Researcher: The target is a carrier domain-containing protein from Clostridium scindens, or possibly one domain of it: MQYTKKEIISIIQNTVREVTKVNVDSDNVNLLNLQLDIHPADFLYIFDELERRLEIPVTEVLKGYDYSIFRVDKLSDAFMEMLECKK

The starting minibinder is: MSEEEEKFVERVSSYFLGSEEMKEKFKEKLKRRGVEVSDDEVEFLLINLANSIIFRYIGEKEIEVEDEKDLEKILDEYAEEVAKGMKEKAEKKQ

Co-folded model of the target and the binder:
């Protein structure tokens, strides 16, 4: 299945909203930002739902230990790269 | 990124992510608070914590860490907040 970057960004933003009720309208915000008030446990549920929707092992993007990966546009790029490697 | 920031990243990452002892320690902190988690969940939570601390130090300049006592205090507070959040989510799922 192929997604555009805009579609993946939308999936991330919708999933965050559905799990947390936090609206993330920008693609250049870091999800760890205190102003968003995303609860620590919610990240488990956010990533679990993202894995279900995208059908890739989404938590593997965190293996690099780089806090910037939590920025929505960078997260979407990492997901796109994983989706292209499906074949 | 400055040499000082690189050393901070290494210190925080090594403390939270560098050993199986830390994973077991955090798992026990959650268990004492009524929450059991898998090894994969523990690793995810510790990665999140390390990244959050680094983000606040480098990006926001809002946090100061002088020694490992500060990191252990942060870990305790984090375990309490995680356990609270997981209990709340479990109640809503039911």
């Amino acid at each position: 299945m192929q997604y555009t970057k805009k579609e993946i960004i939308s999936i991330i933003q919708n999933t965050v909203r559905e799990v947390t009720k936090v609206n993330v309208d920008s693609d250049n915000v870091n999800l760890l930002n205190l102003q968003l008030d995303i609860h620590p446990a919610d990240f488990l549920y956010i990533f679990d739902e993202l894995e279900r929707r995208l059908e890739i092992p989404v938590t593997e993007v965190l293996k690099g230990y780089d806090y910037s990966i939590f920025r929505v546009d960078k997260l979407s790029d990492a997901f796109m790269e994983m989706l292209e490697c499906k074949k | 990124m400055s040499e000082e920031e690189e050393k901070f990243v290494e210190r925080v990452s090594s403390y939270f992510l560098g050993s199986e002892e830390m994973k077991e320690k955090f798992k026990e902190k959650l268990k004492r608070r009524g929450v059991e988690v898998s090894d994969d969940e523990v690793e995810f939570l510790l990665i999140n914590l390390a990244n959050s601390i680094i983000f606040r130090y480098i990006g926001e300049k809002e946090i100061e860490v002088e020694d490992e006592k500060d990191l252990e205090k942060i870990l305790d507070e984090y375990a309490e907040e995680v356990a609270k959040g997981m209990k709340e989510k479990a109640e809503k799922k039911q």

Modeller: The structures and binding outcomes here are all computed predictions, not measurements.

Researcher: In the first round, would L45->Y make the binder better?

Modeller: Probably not; it looks worse. The binder's L45, on helix 3, rests against the target's L44. With tyrosine there is no reliable predicted pose, perhaps because a large ring with a polar tip fits poorly where leucine meets leucine. The starting design remains the parent, the best so far.

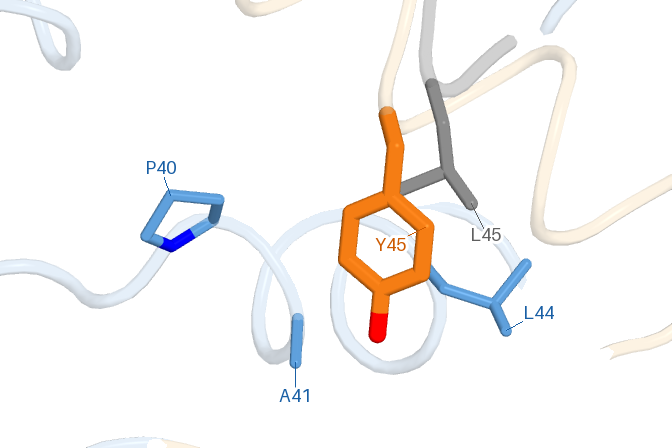
L45->Y near target P40, A41 and L44, with the old side chain gray, the new one orange and target residues blue. Here and below, any dashes link polar atoms that lie close in one sampled model; the discussion ignores those that don't recur across predictions.

Researcher: If the parent acquires E81->L, which way would binding move?

Modeller: Probably nowhere. Glutamate and leucine alike only graze the target's H39 from helix 4, so the charge seems to matter little. The parent stays.

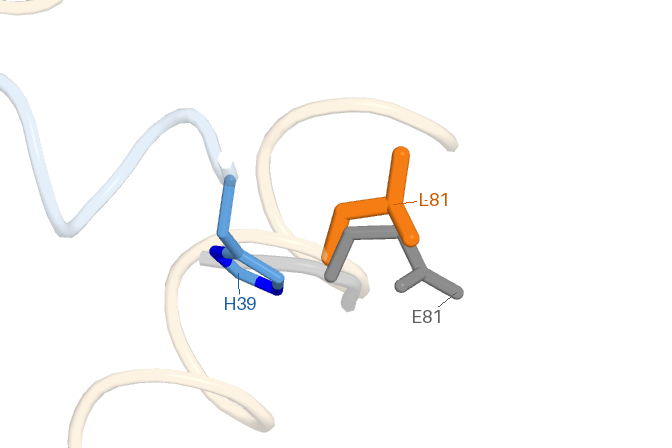
E81->L beside target H39.

Researcher: Does G85->E sacrifice binding strength?

Modeller: Yes, predicted strength falls. The binder's G85, on helix 4, just brushes target H39 and A41, and the variant has no dependable placement. Glycine has no side chain, so a long, charged one may crowd this approach. G85 stays.

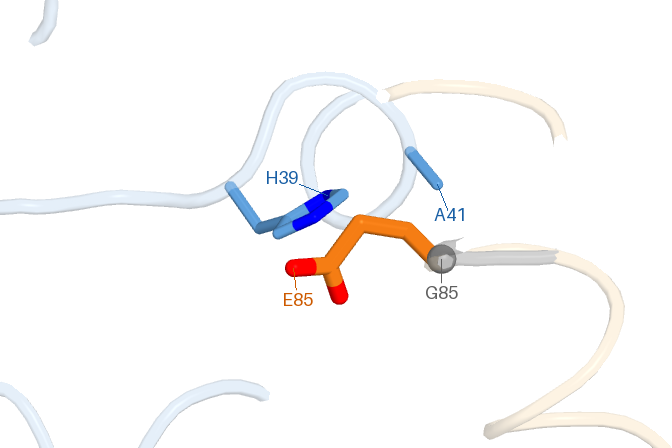
G85->E laid onto the earlier design's pose, with target H39 and A41.

Researcher: Were the binder to carry E43->D, how would it fare?

Modeller: Likely on par with the parent, which stays. Neither acid makes a steady target contact from this helix 3 position. The binder's L45 loses touch with target L44, at no apparent cost.

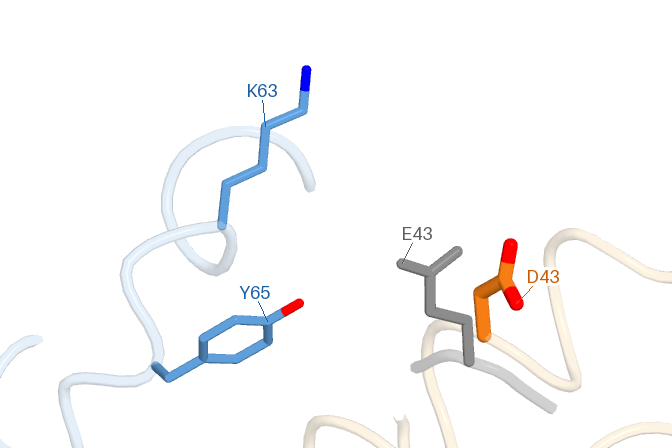
E43->D with target K63 and Y65.

Researcher: Would R56->V improve the binder?

Modeller: Probably not; it looks unchanged. The binder's R56, on helix 3, lies against target L34, which the shorter valine hardly reaches. Binder I58 picks up target Y67 while binder L45 slips off target L44, so gains and losses may cancel. The mutation is not kept.

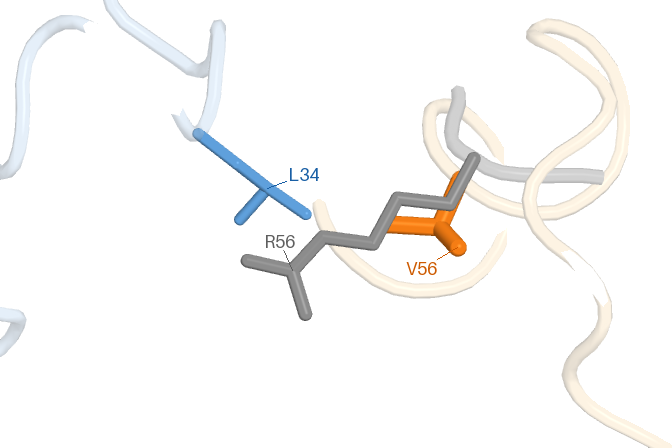
R56->V beside target L34.

Researcher: Where would E43->A take binding?

Modeller: Downward, most likely. The binder's E43 has no steady partner, yet alanine leaves the pose uncertain, so the contacts don't explain the drop. Since aspartate is tolerated, the negative charge may matter, perhaps through attraction to the target's nearby K63. E43 stays.

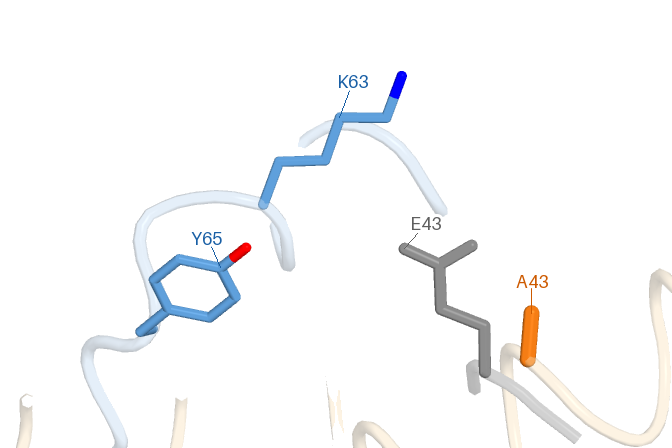
E43->A with target K63 and Y65.

Researcher: Does E62->L cost any strength?

Modeller: Yes, it is predicted to, and it is dropped. The binder's E62 sits in a loop and only skims target L34. Leucine might seem a natural partner for another leucine, but no convincing pose emerges. So faint a contact doesn't account for the loss.

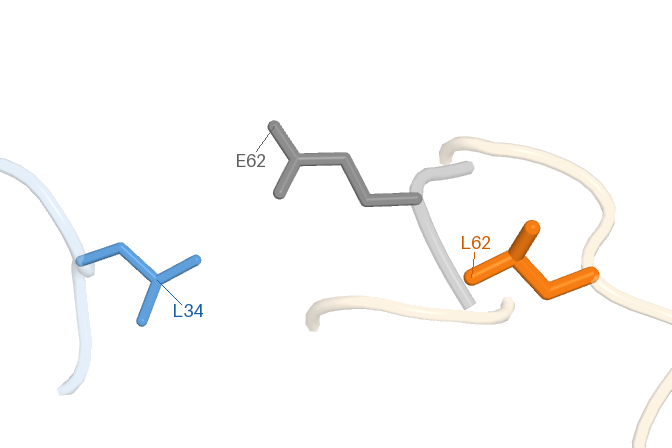
E62->L laid onto the earlier design's pose, with target L34.

Researcher: How would a binder with F55->S compare with the parent?

Modeller: Likely worse. From helix 3, the binder's F55 spreads its ring across target N30, L32, N33 and Y67. With serine the binder has no clear placement, presumably because a small polar group cannot cover that surface. F55 stays.

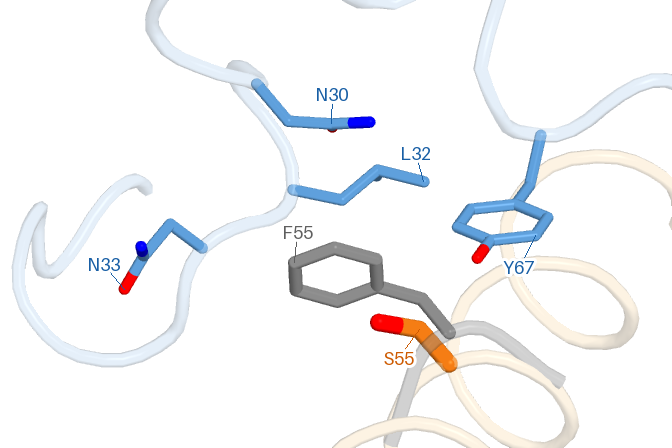
F55->S with target N30, L32, N33 and Y67.

Researcher: Would K89->H make the binder better?

Modeller: Probably, yes. Both side chains lie against the target's Y45 from helix 4, so the partner is unchanged. Histidine's flat, less flexible ring may suit the tyrosine better than a lysine chain, though the contacts alone don't establish that. This variant becomes the parent.

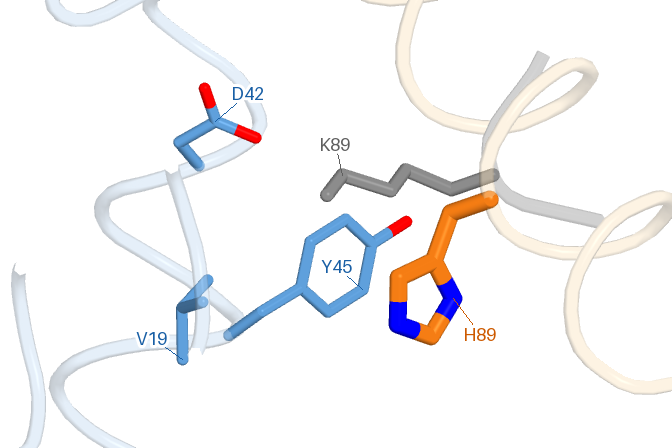
K89->H with target V19, D42 and Y45.

Researcher: If that parent acquires N48->V, which direction would binding move?

Modeller: Upward, most likely. In this parent the binder's N48, on helix 3, touches target F43, while valine meets both F43 and F70. Phenylalanine rings offer an amide no conventional hydrogen bond partner, so a compact hydrophobic group plausibly fits better. V48 is carried forward alongside H89.

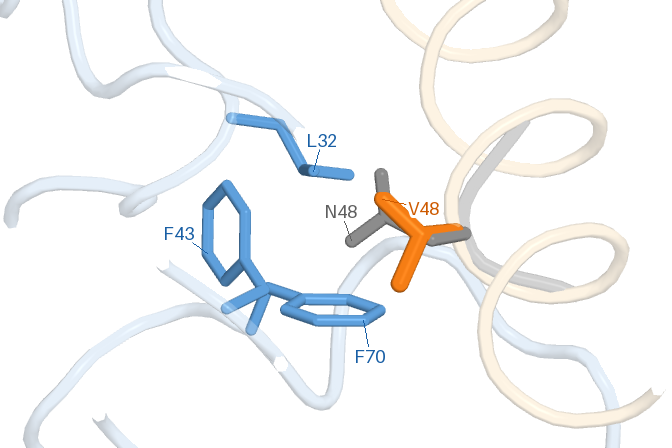
N48->V with target L32, F43 and F70.

Researcher: Does D40->E sacrifice strength?

Modeller: No, predicted strength is preserved. The mutation keeps the charge on helix 3, and neither side chain holds a lasting contact with the target. The parent stays.

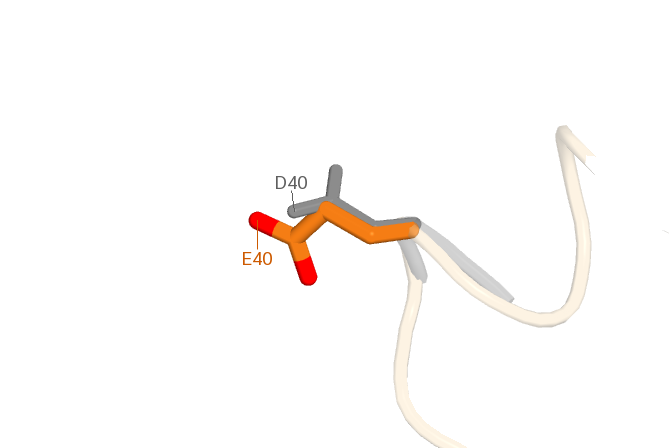
D40->E, with no target residue close enough to draw.

Researcher: How would the binder fare with F55->Y?

Modeller: Likely level with the parent. Tyrosine covers the same target residues as phenylalanine: N30, L32, N33 and Y67. Taken with the serine result, this suggests that the ring's bulk matters and the hydroxyl adds little. F55 is retained.

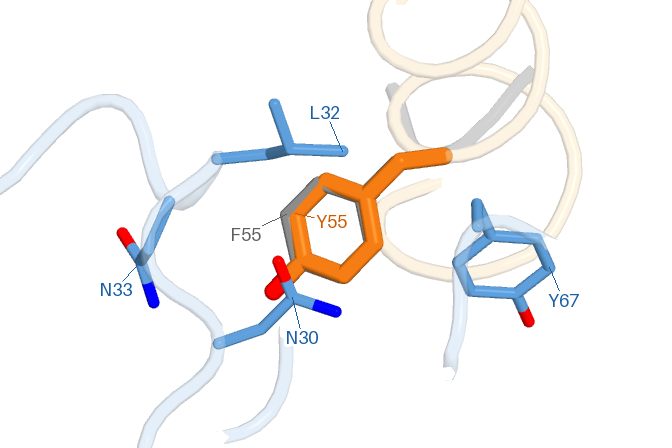
F55->Y with target N30, L32, N33 and Y67.

Researcher: Would F44->Y make a better binder?

Modeller: Probably not; it looks worse. The binder's F44, on helix 3, nestles in a largely hydrophobic patch of target F43, L44, F47, T59 and L62. Tyrosine keeps these neighbours and adds a hydrogen bond to the backbone of target F43. However, binder L17 and I47 lose target Y65, and binder I58 loses target Y67. The new bond may not repay the cost of fitting a hydroxyl into this patch. The mutation is dropped.

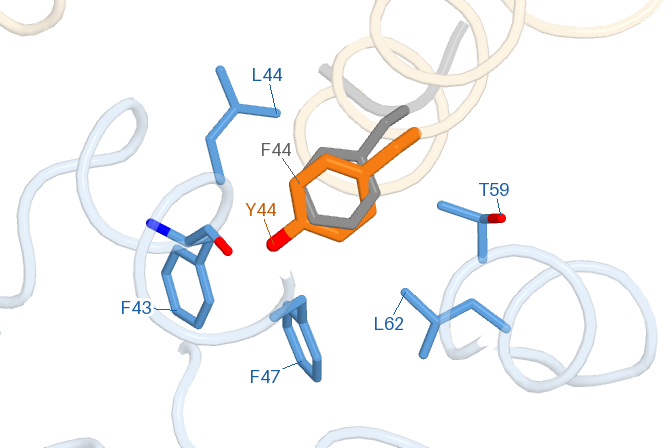
F44->Y with target F43, L44, F47, T59 and L62.

Researcher: With F44->L instead, which way would binding go?

Modeller: Upward, most likely. Leucine keeps only target L44 and F47 from the phenylalanine's contacts, but the binder's E43 now lies against target K63 and forms a salt bridge with it. The smaller hydrophobic side chain may let the helix settle differently, bringing those charges together. Binder L17 and I47 lose target Y65 here too, so that loss alone is unlikely to explain the tyrosine result. Binder L44 joins V48 and H89 in the new parent.

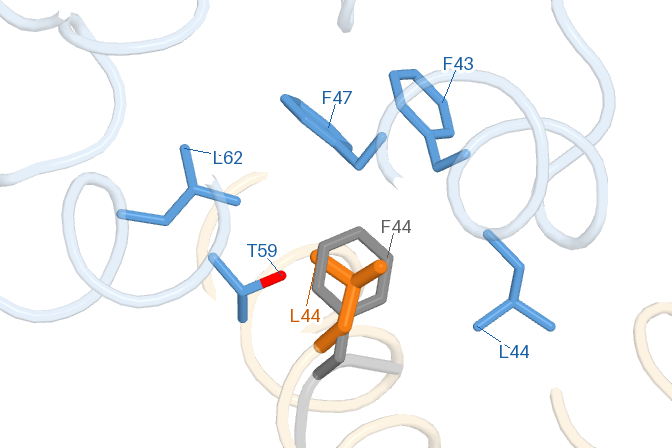
F44->L with target F43, L44, F47, T59 and L62.

Researcher: Does I58->L give up any strength?

Modeller: No, strength is expected to hold. These similarly sized hydrophobic residues both rest on target Y67 from helix 3. Binder E43 also reaches target T59, without evident benefit, so the parent stays.

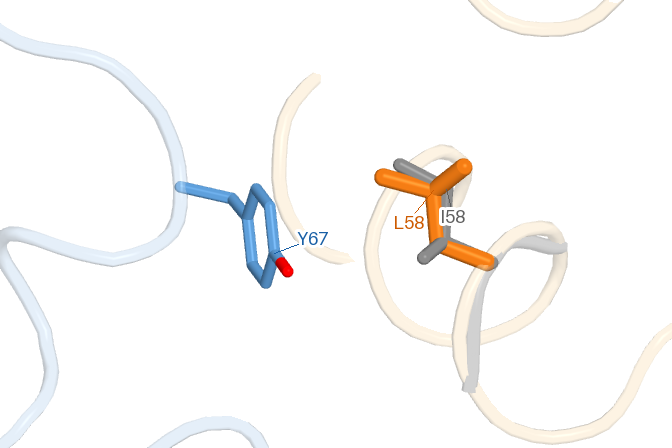
I58->L beside target Y67.

Researcher: Were the current parent to carry D40->E, how would it fare?

Modeller: Likely about the same, as before. The binder's D40 has no steady partner, and the longer glutamate now just brushes target T59, apparently too lightly to matter. D40 stays.

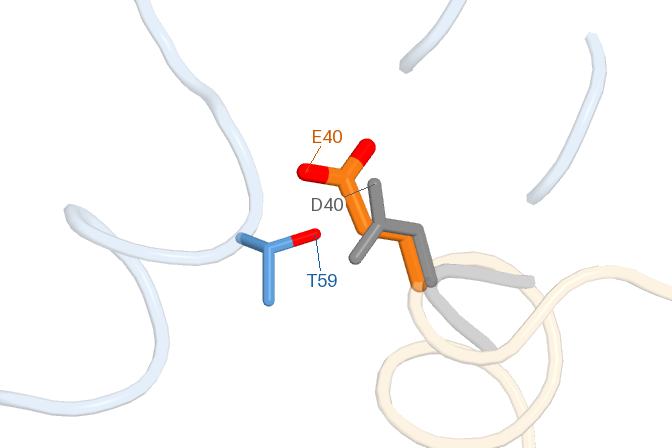
D40->E near target T59.

Researcher: Would K7->E make the binder better?

Modeller: Probably not; it looks unchanged. The mutation reverses a charge on helix 1, but neither residue engages the target steadily. It is not kept.

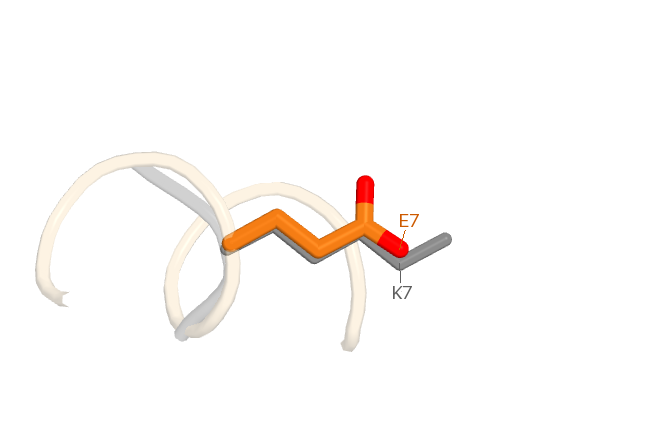
K7->E, with no target residue close enough to draw.

Researcher: Which design is best overall?

Modeller: The one carrying F44->L/N48->V/K89->H, which has a confidently modelled interface and is predicted to bind far better than the start. Its sequence is: MSEEEEKFVERVSSYFLGSEEMKEKFKEKLKRRGVEVSDDEVELLLIVLANSIIFRYIGEKEIEVEDEKDLEKILDEYAEEVAKGMKEHAEKKQ

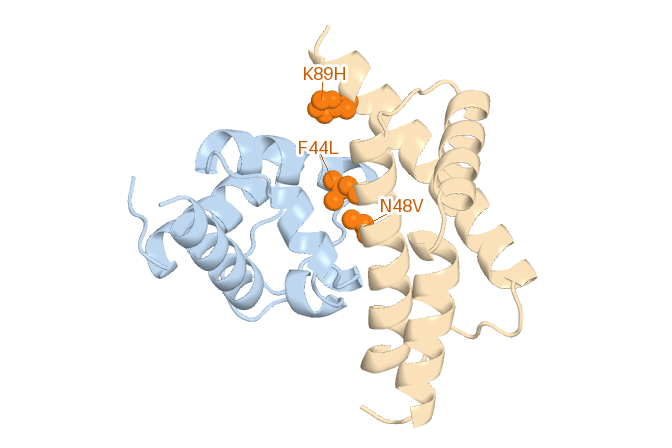
The whole final complex, with the target pale blue, the binder pale orange and the side chains that differ from the start as orange spheres.

Researcher: What does this target want from a binder?

Modeller: The predictions favor a helix 3 with modestly sized hydrophobic side chains at its core. Leucine at binder position 44 meets target L44 and F47, leucine at 45 also meets target L44, and valine at 48 meets target F43 and F70. Further along, they favor an aromatic ring at binder position 55, with phenylalanine and tyrosine doing equally well. Binder N51 hydrogen bonds to the backbone of target Y67, binder I54 and I58 rest on that tyrosine, and binder I47 touches target F70. Of these, only position 58 is varied, and leucine serves as well.

At the edge, the predictions favor an acid at binder position 43, where glutamate pairs with target K63. On helix 4 they favor histidine at 89 against target Y45 and glycine at 85, while binder Y78 and M86, both untested, lie on target P40 and L44 respectively. Binder positions 7, 40, 56 and 81 tolerate the substitutions tried.

In the binder, the predictions argue against tyrosine at 44 or 45, alanine at 43, serine at 55, leucine at 62 and glutamate at 85. Position 44 suggests that fit can count for more than extra contacts or an added hydrogen bond.